# Reading a minibinder's interface with 3-dehydroquinate dehydratase

Our target was 3-dehydroquinate dehydratase from Chloroflexota.

Target sequence: MKVQVIHGLGMDMRGIENIEIFGPMKLDEYNVRIREFADAVNIEVSIFHSNDQSEIINVLNQASELNYSGVLFNPAGFMQGFPEIGEAIKLMQIPVYELHSTNPVSRGRVSDLLKYCSGSITGFGVDGYRIGLSAIAHANKTQKP

Starting binder: NKKSIELEEKEEELIQEYRKEVRKLVRELQRATSEEEIKRIQEEIRELSSEFHEEKREIKKQA

Every structure and every effect on binding here came from a model that predicted the complex and judged its interface, and none was measured.

## The patch around the target's Asp52

Let's begin with the starting design as our template, the running best against which each variant was compared. The swap H53R replaced a histidine on the binder's second helix that rested against the target's Asp52 and hydrogen-bonded to it. Computed binding went down. The arginine formed a salt bridge with that aspartate, but the binder's Tyr18, Arg23 and Arg31 lost polar links to the target's Asp52, Asp12 and Glu17, respectively. In this setting, the gain perhaps did not repay the rearrangement.

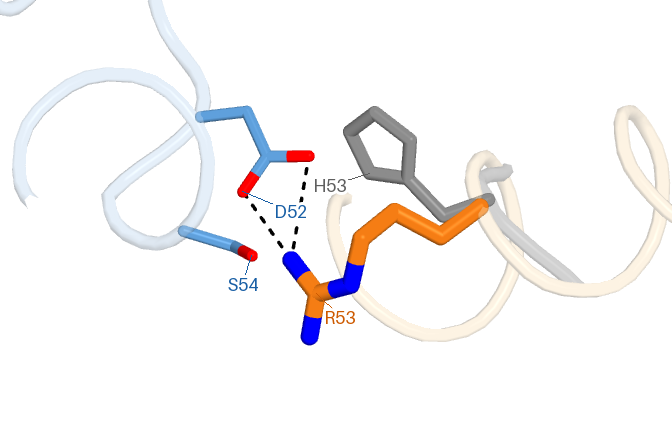
H53R near the target's Asp52 and Ser54, with the old binder laid onto the new pose, the old side chain gray, the new one orange and target residues blue. In every panel, a dashed line is a polar contact in that particular model; the text counts only contacts that most of the models share.

## The first helix, the loop and their neighbours

Now take L29F with R31K. The binder's Leu29 made a backbone hydrogen bond to the target's Arg109, while its Arg31 paired with the target's Glu17 and hydrogen-bonded to Asn18. This variant underperformed in silico. The phenylalanine lay against the target's Gly77 and Arg109, but the lysine found no lasting partner, and the backbone bonds from binder positions 29 and 32 disappeared. Either swap could have been responsible.

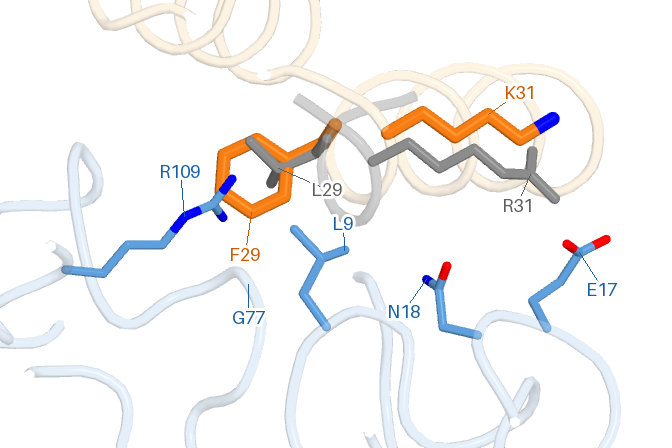
L29F and R31K with the target's Glu17, Asn18, Gly77 and Arg109.

R23L put leucine in place of a first-helix arginine that formed a salt bridge with the target's Asp12. By the model, the result was far less likely to bind. No reliable placement emerged, so there were no new contacts to read. A purely greasy side chain probably made a poor neighbour for this acidic patch.

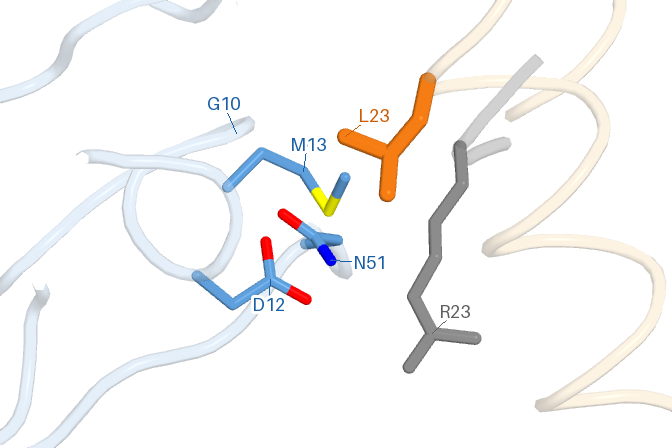
R23L beside the target's Gly10, Asp12, Met13 and Asn51.

What about valine? R23V exchanged that same partner of the target's Asp12 for a smaller, branched residue. Computed binding fell sharply, and the binder's position was again uncertain. Valine, like leucine, offered a carboxylate no hydrogen bond, which suggested that polarity mattered here.

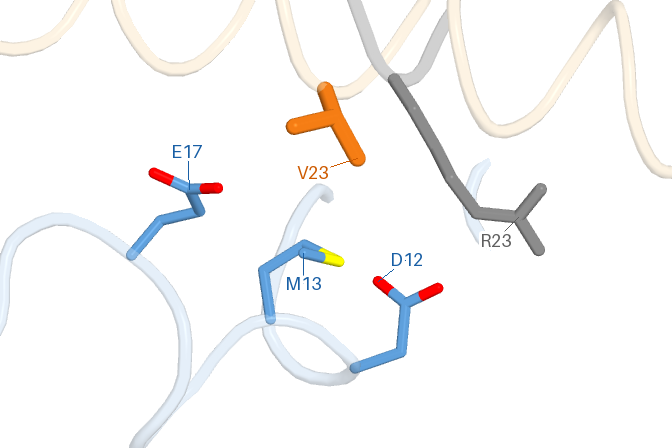
R23V beside the target's Asp12, Met13 and Glu17.

A32T took us into the loop between the binder's helices, where the alanine's backbone hydrogen-bonded to the target's Arg109. The variant underperformed badly in silico, with no dependable docking. Even a backbone contact can depend on the side chain, and threonine's branch may have disfavored the shape this turn needed.

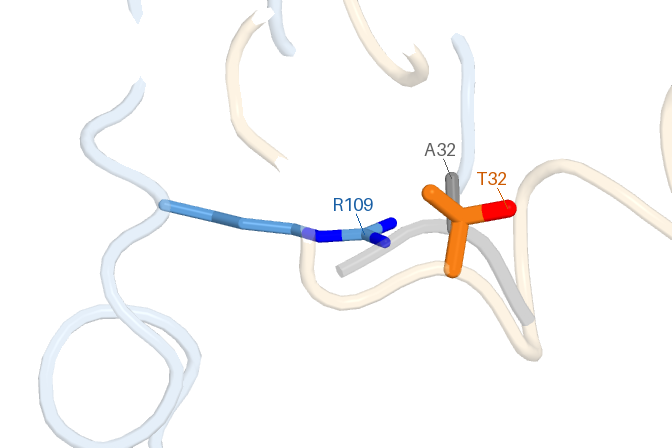
A32T next to the target's Arg109.

V26I and Q42E changed both helices together. The binder's Val26 nestled against the target's Leu9 and Met13, and its Gln42 lay along the target's Gln80, hydrogen-bonding to that residue's backbone. Predicted binding dropped steeply, and the model could not settle on a complex. Isoleucine might have crowded a snug site, or glutamate might have failed as a hydrogen-bond donor, but the pair did not separate those ideas.

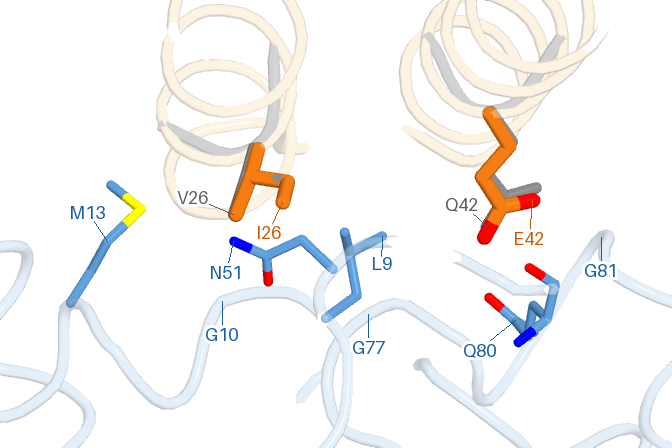
V26I and Q42E, laid onto the earlier design's pose, near the target's Leu9, Met13 and Gln80.

Another variant joined V26I to R31L, altering the valine beside the target's Leu9 and Met13 and the arginine that reached the target's Glu17 and Asn18. It was much less likely to bind, by the model, and had no trustworthy arrangement. The shared isoleucine drew suspicion, although removing the arginine's polar contacts could also have done the damage.

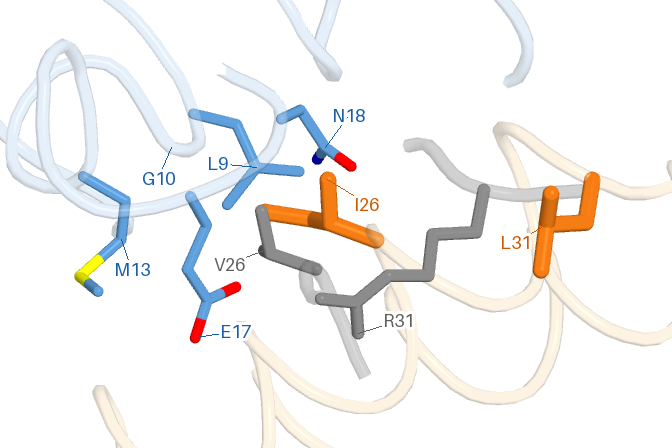
V26I and R31L with the target's Leu9, Met13, Glu17 and Asn18.

Back in the loop, A32V replaced the alanine whose backbone held the target's Arg109. Computed binding went far down, leaving no clear interface. Valine and threonine differ in polarity but both branch close to the backbone, so shape seemed the likelier problem.

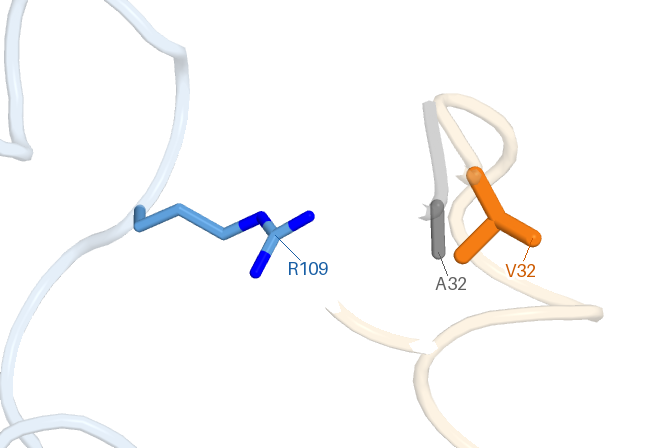
A32V next to the target's Arg109.

L29M placed a flexible, unbranched side chain where the binder's leucine made its backbone bond to the target's Arg109. Predicted binding was essentially unchanged, and the template stayed. The methionine touched the target's Leu9, while the backbone bond and some contacts from the binder's Arg27, Gln30 and Arg31 slipped away. New hydrophobic contact may have roughly balanced those losses.

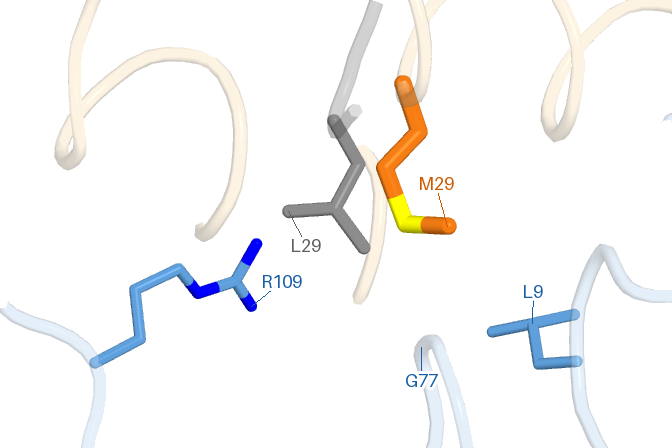
L29M among the target's Leu9, Gly77 and Arg109.

## Around the target's Phe82 and Asn18

On the second helix, R46G removed a side chain that leaned on the target's Phe82 and hydrogen-bonded to the backbone of its Gly81. The variant fell far short of the template in silico and could not be placed with confidence. Glycine could replace neither interaction, and its flexibility may also have loosened the helix.

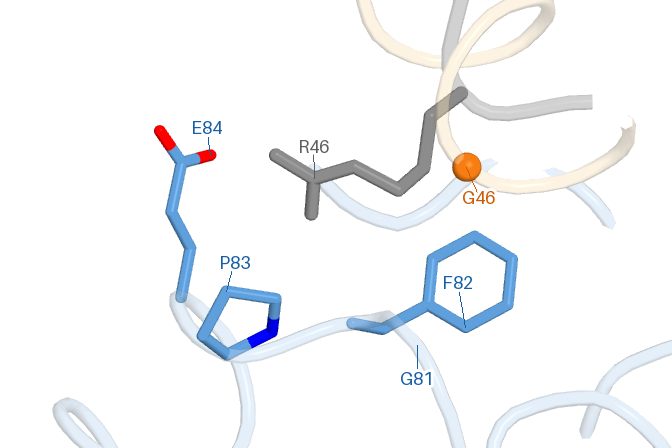
R46G facing the target's Gly81, Phe82, Pro83 and Glu84.

Q30N shortened a first-helix side chain by one carbon. The glutamine had hydrogen-bonded to the target's Asn18 and touched its Phe22. This variant outperformed the template in silico and took its place. Asparagine kept both interactions and also settled against the target's Asn18, which gained a bond from the backbone of the binder's Arg27. The binder's Arg23 switched from the target's Asp12 to Glu17, while its Tyr18 lost a hydrogen bond and its Arg31 a salt bridge. The shorter amide plausibly let the helix sit closer.

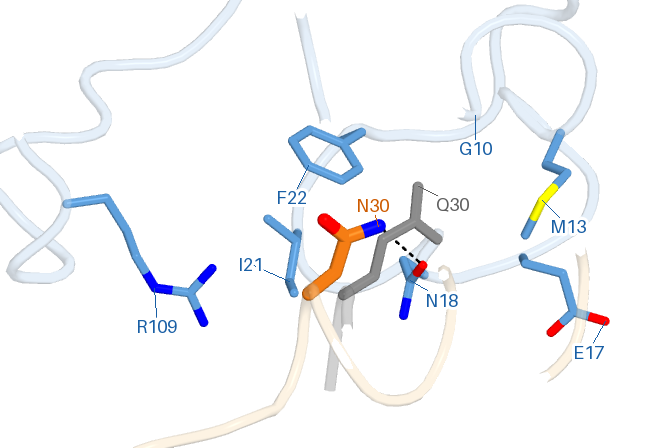
Q30N with the target's Glu17, Asn18, Ile21 and Phe22.

On that template came N30V with R46W, replacing the asparagine at the target's Asn18 and Phe22 and the arginine at the target's Gly81 and Phe82. Computed binding dropped a long way. Valine and tryptophan preserved the packing, but neither kept its predecessor's hydrogen bond, and the binder's Arg27 and His53 lost hydrogen bonds too. Packing alone was apparently insufficient, though neither swap could be blamed separately.

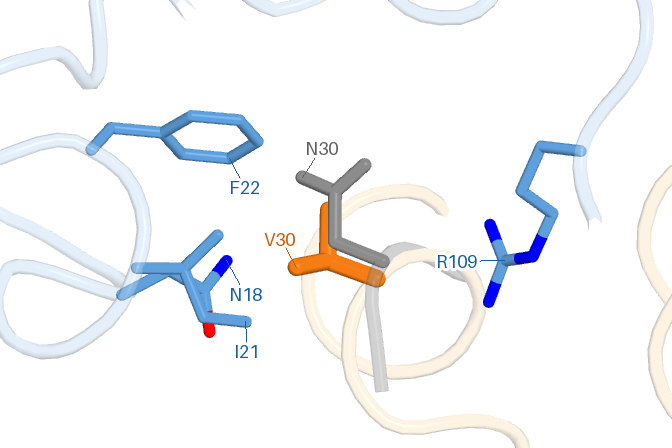
N30V with the target's Asn18, Ile21, Phe22 and Arg109.

Q42D put a short acid in place of the second-helix glutamine that touched the target's Gln80 and bonded to its backbone. The model judged binding far less likely and gave no convincing complex. Aspartate had less reach and could not donate a hydrogen bond to a backbone carbonyl. That missing donor might also have mattered in the earlier variant containing Q42E.

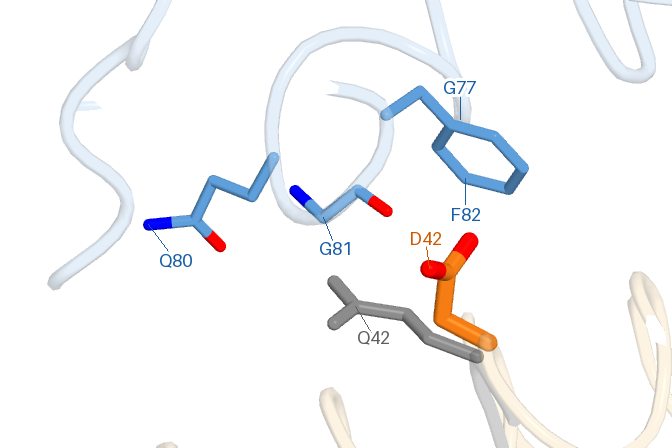
Q42D, laid onto the earlier design's pose, near the target's Gln80, Gly81 and Phe82.

## The target's stretch from Asn51 to Glu55

Now consider H53R on the template carrying Q30N. As before, the histidine sat against the target's Asp52 and hydrogen-bonded to it. Computed binding went up, and this variant became the template. Arginine formed the salt bridge and also lay against the target's Ser54, while the binder's Val26 reached the target's Gly10. Notice that the polar links lost with the earlier H53R had already gone with Q30N. The same swap may therefore have brought its benefit without its former cost.

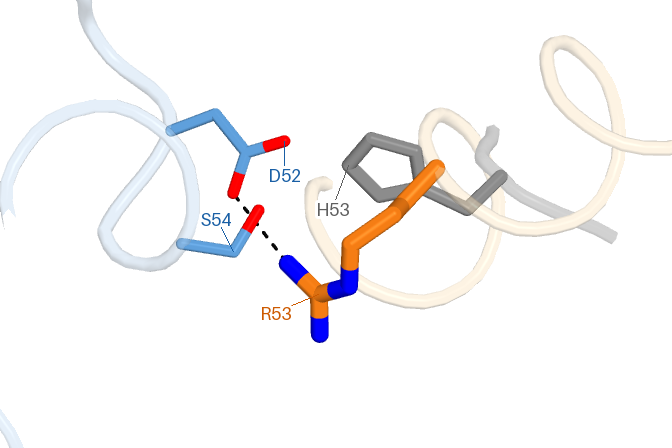
H53R beside the target's Asp52 and Ser54.

I45Y changed a second-helix isoleucine tucked against the target's Leu9 and Phe82. The variant underperformed in silico. Tyrosine hydrogen-bonded to the backbone of the target's Asn51 and touched its Phe78 and Phe82, but left its Leu9. Meanwhile the binder's Tyr18 lost its own bond to that backbone, and the binder's Arg46 and Arg53 lost packing. The larger ring probably made its contacts at its neighbours' expense.

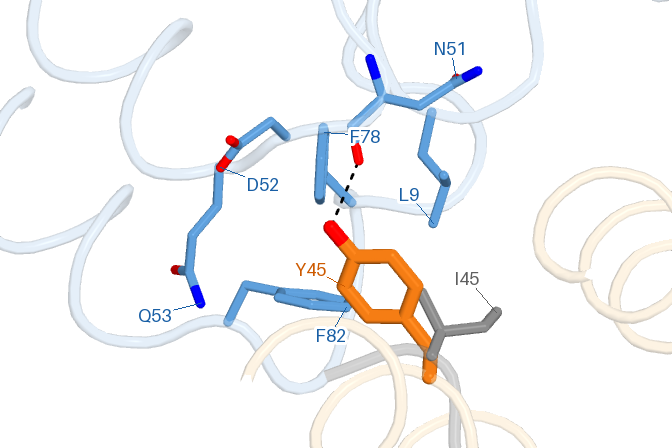
I45Y among the target's Leu9, Asn51, Phe78 and Phe82.

## The target's stretch from Asp12 to Phe22

R23H came together with F52Y. By then the binder's Arg23 lay against the target's Met13 and Glu17, forming a salt bridge with the latter, while the binder's Phe52, on the second helix, only grazed the target's Asp52. The pair was more likely to bind, by the model, and both swaps entered the template. Histidine hydrogen-bonded to the target's Asp12 and fitted against it and Met13, although the binder's Val26 and Arg27 gave up their recently gained contacts. The tyrosine merely brushed the target's Asp52 and Glu55. That made histidine, polar where leucine and valine were not, the more tempting explanation, but no variant isolated it.

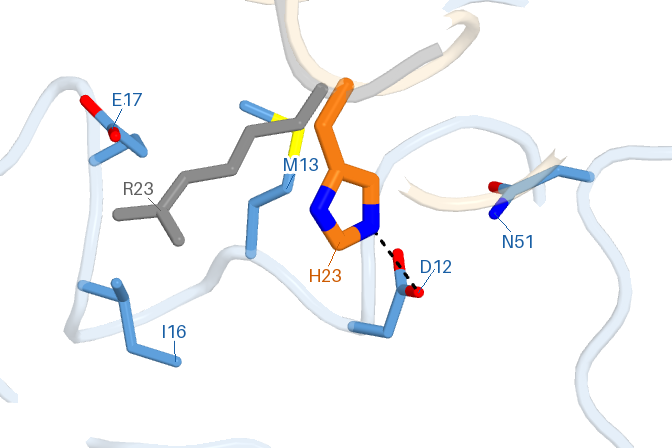
R23H with the target's Asp12, Met13 and Glu17.

N30L substituted a similarly sized hydrocarbon for the asparagine that hydrogen-bonded to the target's Asn18 and rested on it and Phe22. Computed binding went down, so the template was kept. Leucine still touched both target residues but made no hydrogen bond. As with the variant containing N30V, the missing amide was a likely cost.

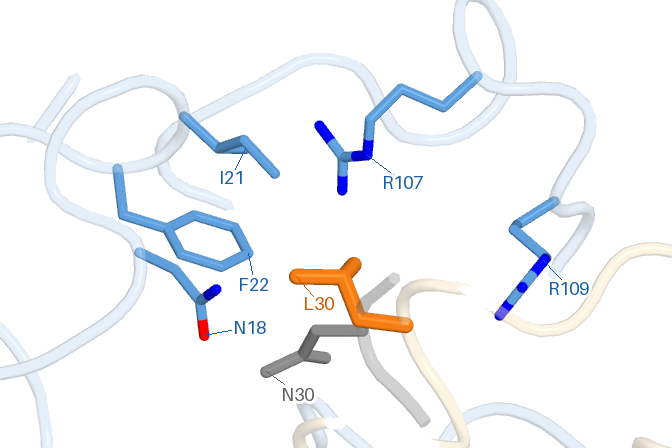
N30L with the target's Asn18, Ile21 and Phe22.

## The interface as a whole

The best design carried R23H, Q30N, F52Y and H53R. It far outperformed the starting binder in silico, and the model was confident of its interface.

Final binder: NKKSIELEEKEEELIQEYRKEVHKLVRELNRATSEEEIKRIQEEIRELSSEYREEKREIKKQA

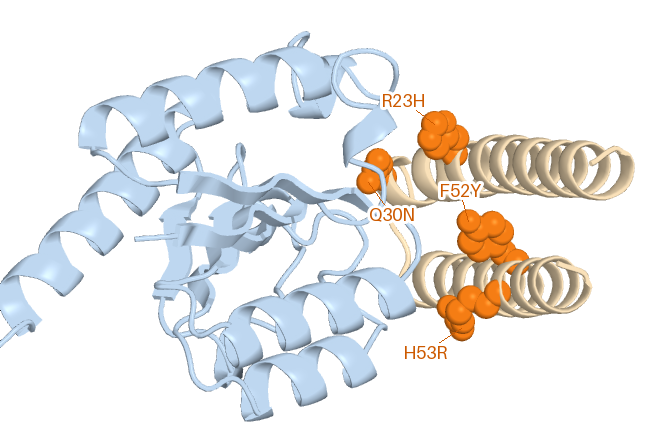
The whole final complex, with the target pale blue, the binder pale orange and side chains that differ from the start as orange spheres.

So what did this target want from a binder? The predictions favored a compact hydrophobic centre, with the binder's Val26 on the target's Leu9 and Met13 and its Ile45 on the target's Leu9 and Phe82. Variants that enlarged either residue fared worse, though Val26 was never changed alone.

Around that centre, they favored polar side chains of suitable reach: a short amide at binder position 30 for the target's Asn18, and glutamine at 42 and arginine at 46 for the backbone of the target's Gln80 and Gly81. The target's acids suited a hydrogen-bond donor at binder position 23 and, once Q30N was present, arginine at 53. In the final model, the binder's Arg19, Arg27 and Lys56 also paired with the target's Asp12, Glu17 and Glu55, respectively, though none of these was varied.

Near the loop, the predictions favored keeping alanine at binder position 32, whose backbone met the target's Arg109, and accepted leucine or methionine at 29. They argued against branching at 32, an acid at 42, glycine at 46, and purely hydrocarbon side chains at 23 or 30.